Substitutions in a minibinder against an MGMT family protein

The starting design is a 78-residue minibinder lying against an MGMT family protein.

Target: MVLAERMLEMVRSVPAGRVVSYGDIAAAAGSPSARLAGTVLSALADDSVPWHRVVKADGRFAAHLADTQTALLRAEGVWVEDGRVVPLTRFRHRFDG

Starting binder: MKKLSKFKKLSPKGRILFSFLPDELEEAFDLKDSGDSDKAKLLLSEIIEVYVYLSDKYMTEEEKRIFRDLMEEALKEQ

This is the structural model for those sequences.
């Protein structure tokens, strides 16, 4: 399975009400690069991929996605303040579990 | 000049995708410069794999040729 597909499958495995960082996706797929994970999601995510469950390392959203991502995460019970999951530790998903 | 001419022949999606490549290559070469050569080699191979995969998935043969020429040029500049 190619790296891009591994990254998308890791995103698909994140349950509703939980979030991961781009770095978490990268590490789980075997890549050292959160930036590359961001590129994969930008290029390949569609309605079938829960891209809204992926956040920056500090829990913030990309500015152009912030309104949509806030609405989607709040619908899943995730606490969001000013385009950031707060607290991130409460909602963070761990892939090894 | 020739690089700009080729870039303008890409679709809007292809131009956005190519626009990410310089920063990703810089990350790989920063790892090399800091002495983390194994991670640098891994990341460079991953960048190439992802961008080839994306070009195969989204581009006609004509756009793919242009895109891969631009990628090759960017790799040589490093």
């Amino acid at each position: 399975m190619v790296l891009a597909e591994r990254m998308l499958e890791m995103v698909r495995s994140v349950p509703a009400g939980r979030v991961v960082s781009y770095g978490d996706i990268a590490a789980a797929a075997g890549s050292p690069s959160a930036r590359l994970a961001g590129t994969v999601l930008s290029a390949l995510a569609d309605d079938s991929v829960p891209w809204h469950r992926v956040v920056k390392a500090d829990g913030r959203f990309a500015a152009h996605l912030a309104d949509t991502q806030t609405a989607l995460l709040r619908a899943e019970g995730v606490w969001v303040e000013d385009g950031r999951v707060v607290p991130l530790t409460r909602f963070r998903h761990r892939f090894d579990g | 000049m020739k690089k700009l001419s080729k870039f303008k022949k890409l679709s809007p999606k292809g131009r956005i995708l190519f626009s990410f490549l310089p920063d990703e290559l810089e990350e790989a070469f920063d790892l090399k410069d800091s002495g983390d050569s194994d991670k640098a080699k891994l990341l460079l191979s991953e960048i190439i794999e992802v961008y080839v995969y994306l070009s195969d998935k989204y581009m006609t043969e004509e756009e793919k040729r242009i895109f891969r020429d631009l990628m090759e040029e960017a790799l040589k500049e490093q």

Binder helix 3 runs along a largely hydrophobic target surface formed by Leu3, Leu36, Val40, Ala43 and Leu44, and also reaches the loop from Ser31 to Ser33. Binder helix 2 lies beside it, facing target Ser33, Arg35, Thr39 and Ser42. All structures and binding outcomes here are computational predictions, and none has been measured. Each design makes one substitution in the incumbent, the best binder so far, and is compared with it.

Design 1. D23S replaces an aspartate in helix 2 that rests against target Arg35 and forms a salt bridge with it. Predicted affinity is essentially unchanged, and the starting design remains the incumbent. Ser23 still touches Arg35 but cannot pair with its charge, which suggests that this salt bridge contributes little.

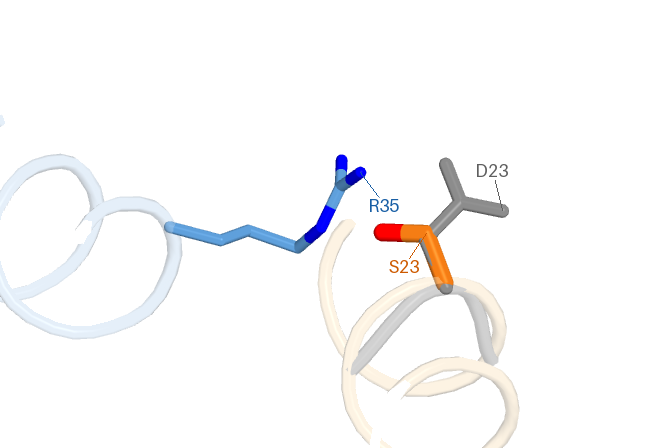
D23S beside target Arg35, with the old side chain in gray, the new one in orange and the target's residues in blue. These views use one predicted model apiece and draw its polar contacts as dashes; the text goes by what most predictions agree on, which may be fewer bonds.

Design 2. Y53F removes the hydroxyl from a helix 3 tyrosine that lies against target Val2, Ala4, Glu5 and Leu44 and hydrogen-bonds to Glu5. The substitution is predicted to destabilize the complex greatly and is dropped. Phe53 keeps the same neighbors and loses only the hydrogen bond, so the hydroxyl's link to Glu5 is probably what the ring alone cannot supply.

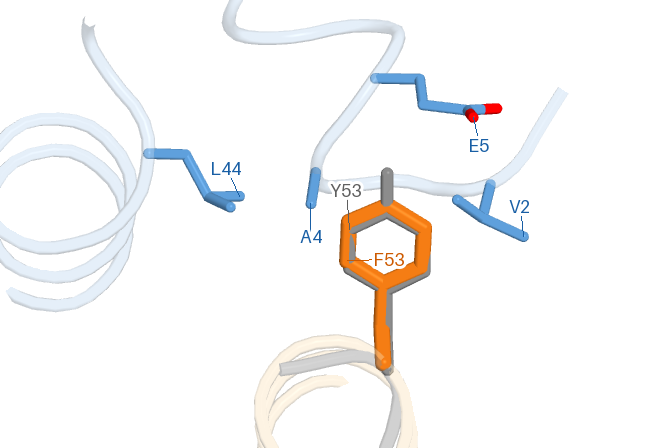
Y53F with target Val2, Ala4, Glu5 and Leu44.

Design 3. E49L alters a helix 3 glutamate that hydrogen-bonds to the backbone of target Leu3. By the model, this design is far less likely to bind, and it is set aside. No reliable pose emerges, so the new contacts are unknown. Leucine cannot accept a hydrogen bond, and may leave that stretch of target backbone without a partner.

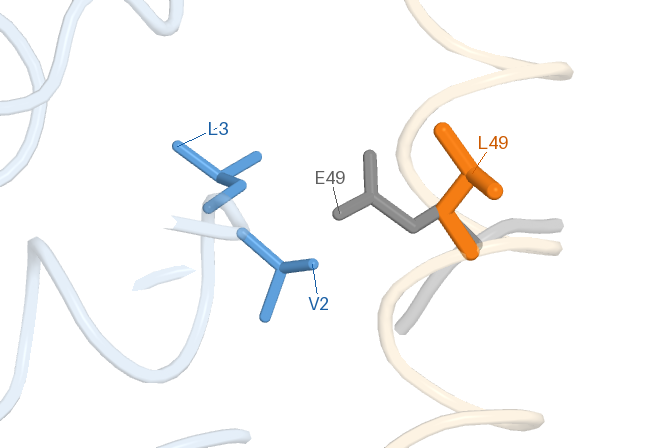
E49L near target Val2 and Leu3.

Design 4. E49Q puts an amide in place of the same carboxylate, the partner of the target's Leu3 backbone. It is expected to reduce affinity, so Glu49 stays. Gln49 only grazes target Val2 and Leu3, and the hydrogen bond is gone. Taken with the leucine result, this suggests that the site prefers a charged acceptor, with a neutral polar group only a partial substitute.

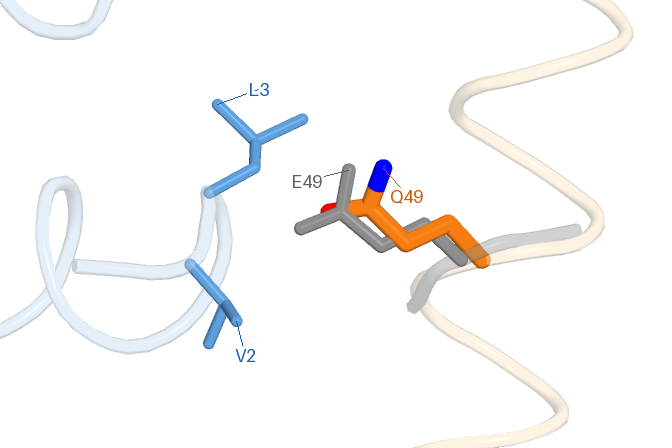
E49Q near target Val2 and Leu3.

Design 5. E24K reverses the charge of a helix 2 residue that leans on target Arg35 and hydrogen-bonds to Thr39. A large destabilization of the complex is predicted, and the incumbent stands. The model cannot place this binder with confidence. A plausible cause is that lysine brings positive charge next to Arg35 while removing the acceptor for the Thr39 hydroxyl.

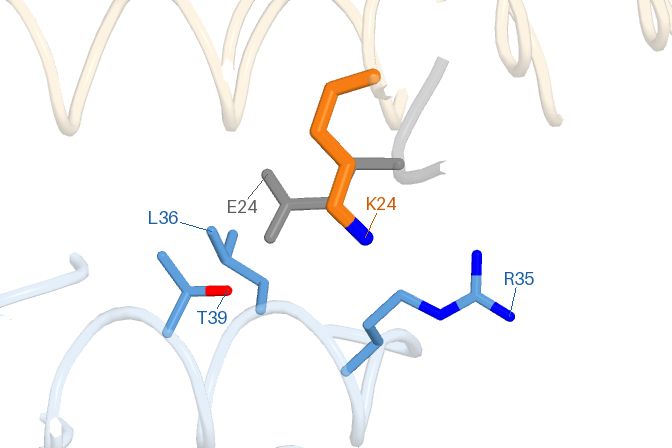
E24K with target Arg35, Leu36 and Thr39.

Design 6. E46M replaces a helix 3 glutamate that contacts target Leu3 and Ser31 and hydrogen-bonds to the serine. Expected affinity falls sharply, and the substitution is discarded. Met46 touches target Leu3, Gly30 and Ser31, and binder Leu43 gains contact with target Pro32, but the hydrogen bond disappears. Extra nonpolar contact apparently cannot make up for a polar link to this loop.

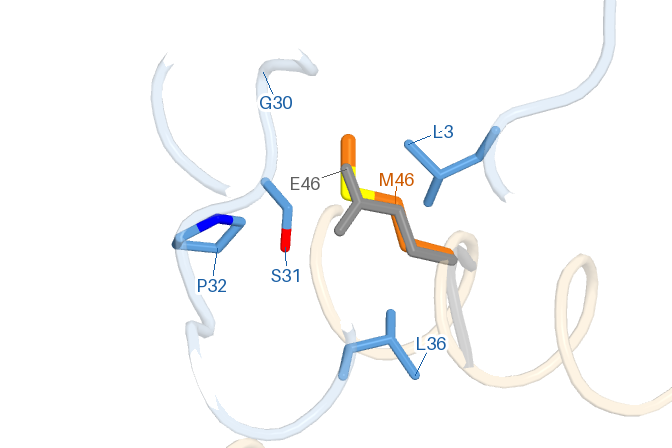
E46M with target Leu3, Gly30, Ser31, Pro32 and Leu36.

Design 7. E27W places a large aromatic ring in helix 2, where glutamate hydrogen-bonds to target Ser33. The model makes binding much less likely, so Glu27 is retained. With no dependable pose, the explanation is tentative: tryptophan gives up the carboxylate that pairs with the serine, and may also be too bulky beside the loop.

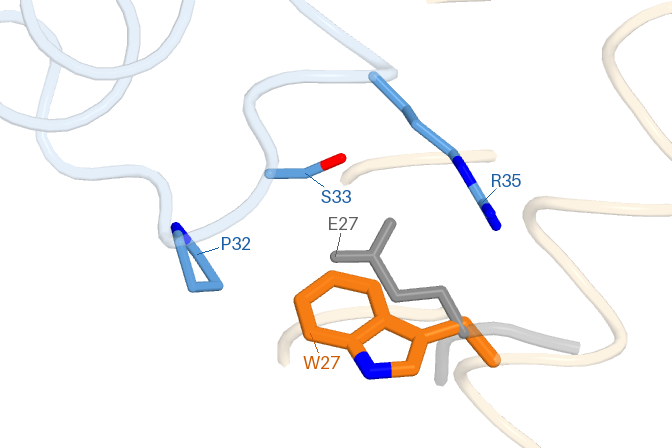
E27W with target Pro32, Ser33 and Arg35.

Design 8. L43Y exchanges a helix 3 leucine that sits against target Ser33 for tyrosine. This is predicted to destabilize the complex severely, and it is not kept. Again the binder finds no well-defined position. The longer, rigid ring may not fit where the helix passes the target loop, though no clash can be confirmed.

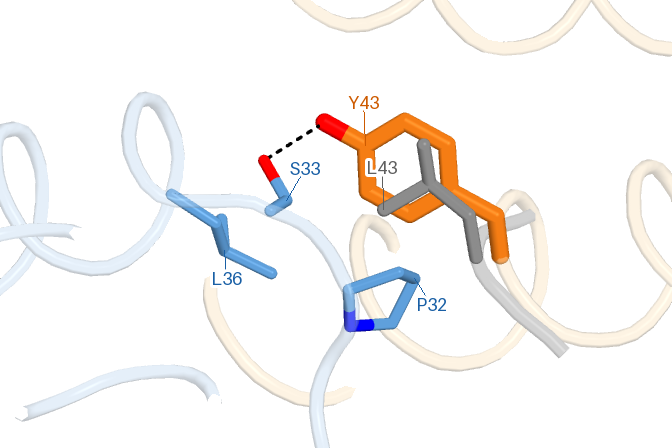
L43Y with target Pro32, Ser33 and Leu36.

Design 9. L54I moves the branch point of a helix 3 side chain that nestles against target Ala43 and Leu44. The substitution is expected to enhance affinity, and this design becomes the incumbent. Ile54 touches the same residues, while binder Lys57 loses its firm contact with target Leu44 and binder Tyr58 loses its hydrogen bond to the Ala43 backbone. These contacts do not explain the gain, although isoleucine's shape may suit the hydrophobic patch better.

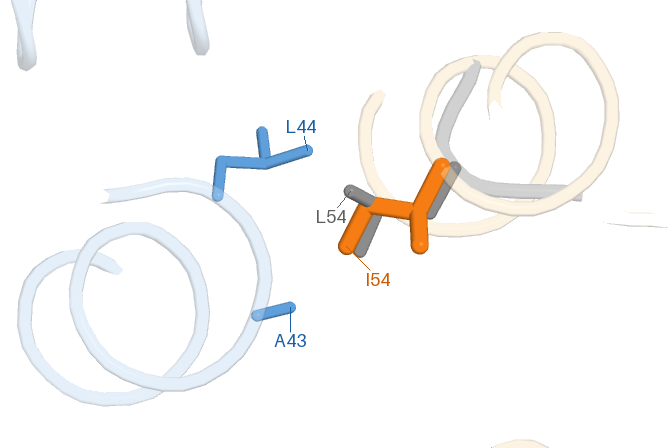
L54I against target Ala43 and Leu44.

Design 10. L17V shortens a helix 2 leucine that only brushes target Thr39 and Ala43. By the model, binding is about as likely as before, and the L54I design remains the incumbent. Val17 keeps a faint contact with Ala43, which binder Lys13 now also touches. Position 17 seems too peripheral for this small loss of volume to matter.

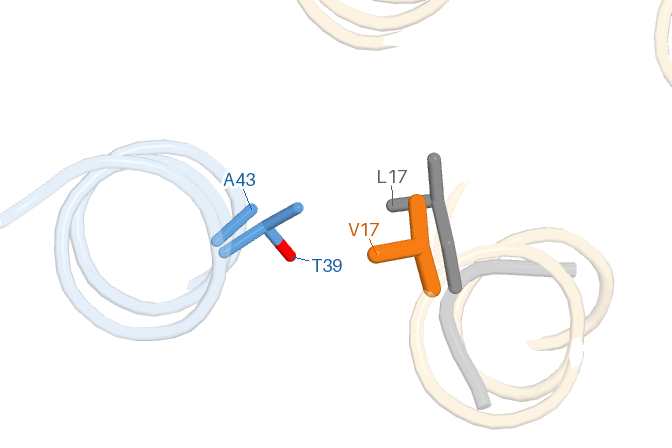
L17V near target Thr39 and Ala43.

Design 11. K57R changes a helix 3 lysine that, in the incumbent, just skims target Leu44. Predicted affinity drops steeply, and Lys57 stays. Arg57 makes only a glancing contact with target Glu5. The positive charge is preserved, so the broader guanidinium group may be at fault, but such light contacts do not account for so large an effect.

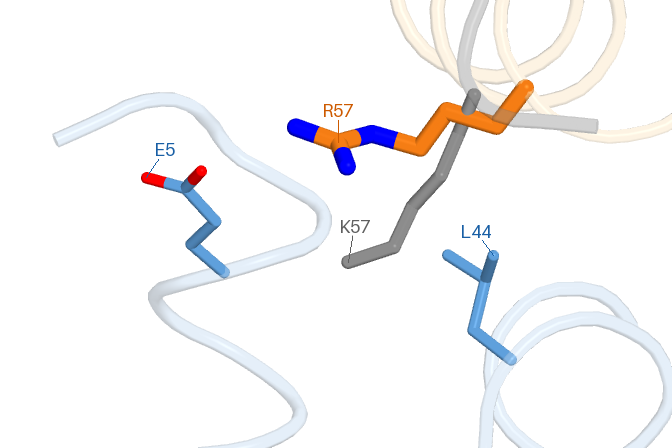
K57R near target Glu5 and Leu44.

Design 12. F20N swaps a helix 2 phenylalanine that covers target Thr39 for a small polar residue. The complex is predicted to be much less stable, and the substitution is rejected. Asn20 hydrogen-bonds to Thr39, and binder Glu27 gains a salt bridge with target Arg35. The broad nonpolar face of the ring is evidently worth more in the model than these new polar links, perhaps because it shields the surface from water.

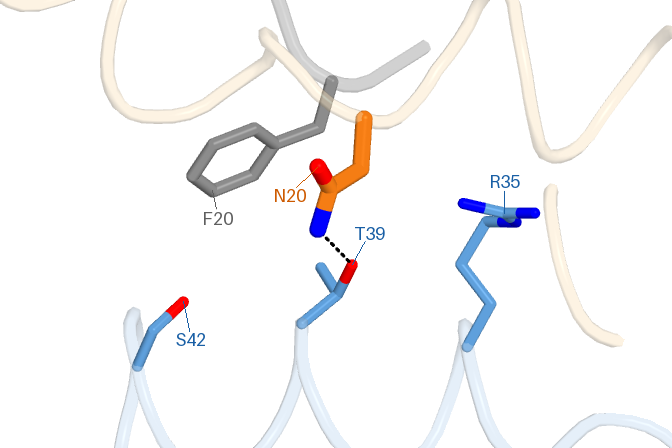
F20N with target Arg35, Thr39 and Ser42.

Design 13. E46R puts a long, positive side chain in place of the glutamate that touches target Leu3 and hydrogen-bonds to Ser31. It is expected to reduce affinity and is not carried forward. Arg46 lies against target Leu3 and Pro32, and binder Leu43 also picks up Pro32. As with methionine, the bond to Ser31 is lost, which is the likely shared cause.

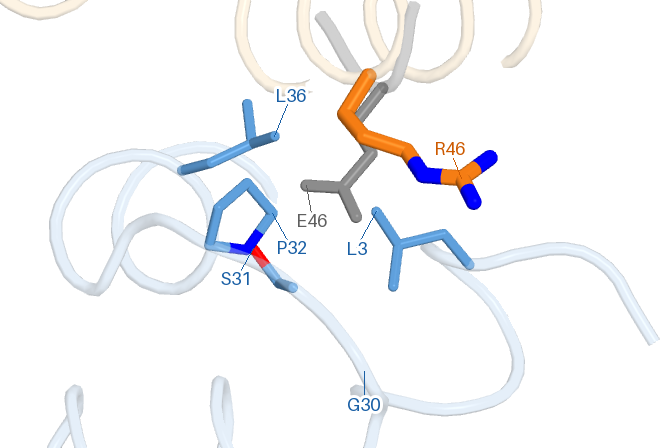
E46R with target Leu3, Gly30, Ser31, Pro32 and Leu36.

Design 14. D23N neutralizes the aspartate that forms a salt bridge with target Arg35, while keeping its size. The predicted stability of the complex hardly moves, and the incumbent is unchanged. Asn23 stays against Arg35 without the salt bridge. This agrees with the serine result: the charge seems dispensable, perhaps because water competes for the pair.

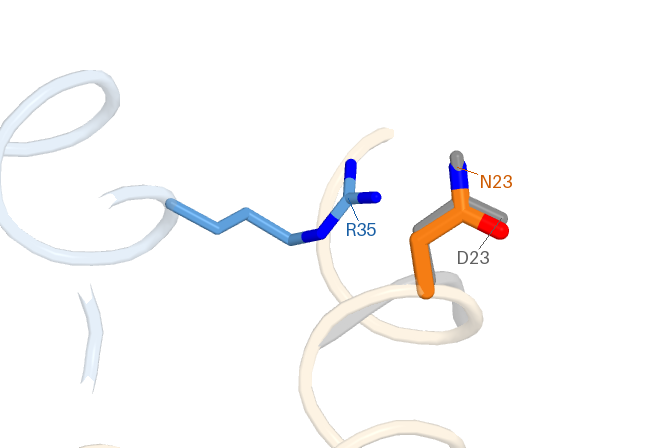
D23N beside target Arg35.

Design 15. K57A trims to a methyl group the lysine that lightly touches target Leu44. This design is less likely to bind, by the model, so lysine is kept. Ala57 has no consistent contact with the target. Lysine may offer a useful attraction to nearby target Glu5, but arginine fares worse than alanine, so charge alone cannot explain the preference.

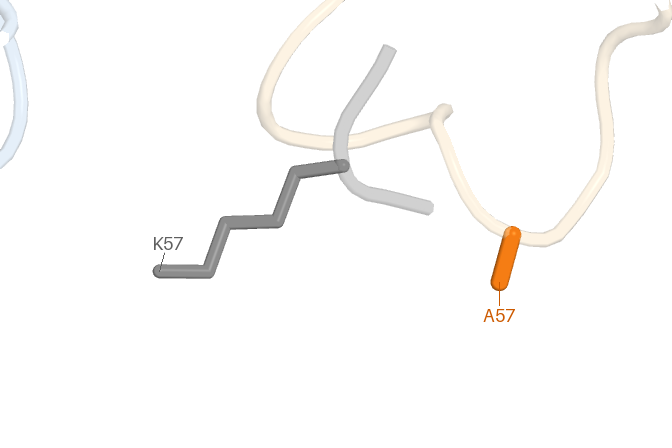
K57A, with the old binder laid onto the new pose and no target residue close enough to be drawn.

Design 16. E46Q converts to an amide the glutamate that rests on target Leu3 and Ser31 and hydrogen-bonds to the latter. The substitution is predicted to stabilize the complex, and it joins L54I in the new incumbent. Gln46 preserves those interactions and adds a hydrogen bond to the backbone of target Gly30, while binder Leu42 loses contact with target Pro32. An amide can donate as well as accept, which probably lets it engage a backbone carbonyl while holding the Ser31 bond that methionine and arginine give up.

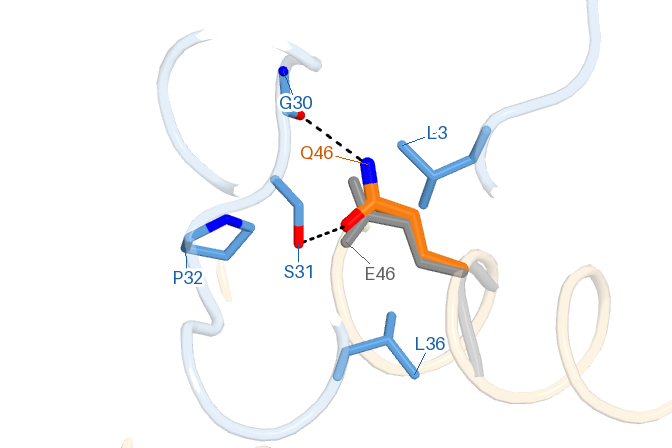
E46Q with target Leu3, Gly30, Ser31, Pro32 and Leu36.

Design 17. V50T introduces a hydroxyl into a helix 3 residue seated among target Leu3, Leu36 and Val40. Expected affinity stays about level, and the incumbent keeps Val50. Thr50 retains only the Leu36 contact, and binder Glu49 loses its hydrogen bond to the target's Leu3 backbone. Threonine's valine-like shape may help, but the contacts do not explain why these losses are tolerated. The result also cautions against attributing the effects at position 49 to that bond alone.

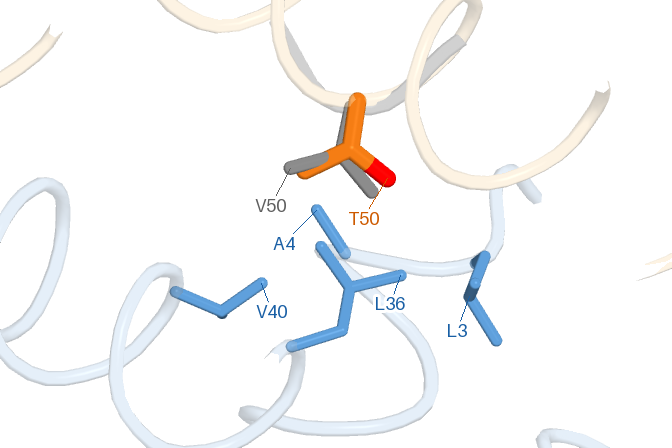
V50T with target Leu3, Ala4, Leu36 and Val40.

Design 18. E27L replaces the glutamate that both touches and hydrogen-bonds to target Ser33 in the incumbent. The model predicts a less stable complex, and the substitution is dropped. Leu27 still touches Ser33 but cannot bond to it, while binder Glu24 gains a hydrogen bond to the backbone of target Leu36. Both leucine and tryptophan lack the carboxylate, suggesting that this position needs a polar partner for the serine.

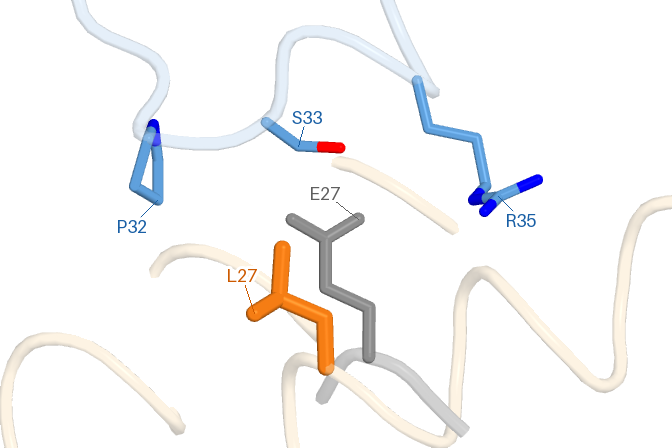
E27L with target Pro32, Ser33 and Arg35.

The best design overall is design 16, carrying E46Q+L54I. By the model it is far more likely to bind than the start, and its interface is predicted with confidence.

Final binder: MKKLSKFKKLSPKGRILFSFLPDELEEAFDLKDSGDSDKAKLLLSQIIEVYVYISDKYMTEEEKRIFRDLMEEALKEQ

In this complex, binder Lys57 forms a salt bridge with target Glu5, binder Lys13 hydrogen-bonds to the backbone of target Ala43, and binder Lys39 and Leu43 contact target Pro32.

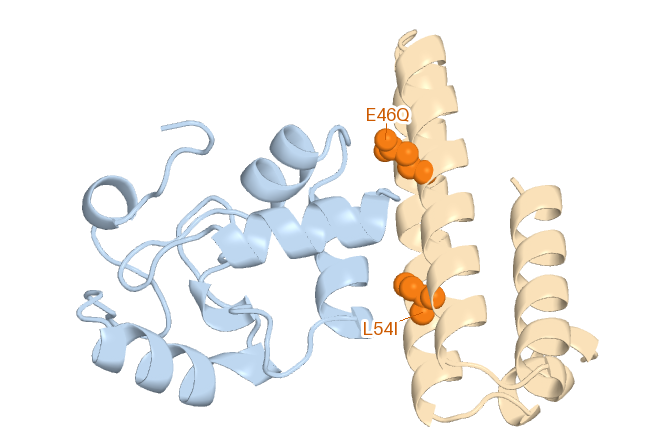
The whole final complex, with the target in pale blue, the binder in pale orange and the side chains that differ from the start as orange spheres.

For this target, the predictions favor a hydrophobic center bordered by well-matched polar groups. The binder does best with isoleucine at 54 against target Ala43 and Leu44, phenylalanine at 20 over Thr39, and leucine rather than tyrosine at 43 beside Pro32 and Ser33. Binder Ile47, Tyr51 and Tyr58 also line the interface but are untested. Around this center, the model prefers glutamine at 46 for target Gly30 and Ser31, tyrosine at 53 and lysine at 57 for Glu5, and glutamates at 24, 27 and 49 for Thr39, Ser33 and the Leu3 backbone, respectively.

Binder positions 17, 23 and 50 tolerate the modest changes tried, with no predicted gain. The predictions argue against trading hydrogen-bonding groups for nonpolar ones at 27, 46, 49 and 53, adding bulky rings beside the Ser33 loop, placing positive charge at 24 or 46, and shrinking Phe20 to a small polar residue. Even the seemingly conservative E49Q and K57R are expected to reduce affinity.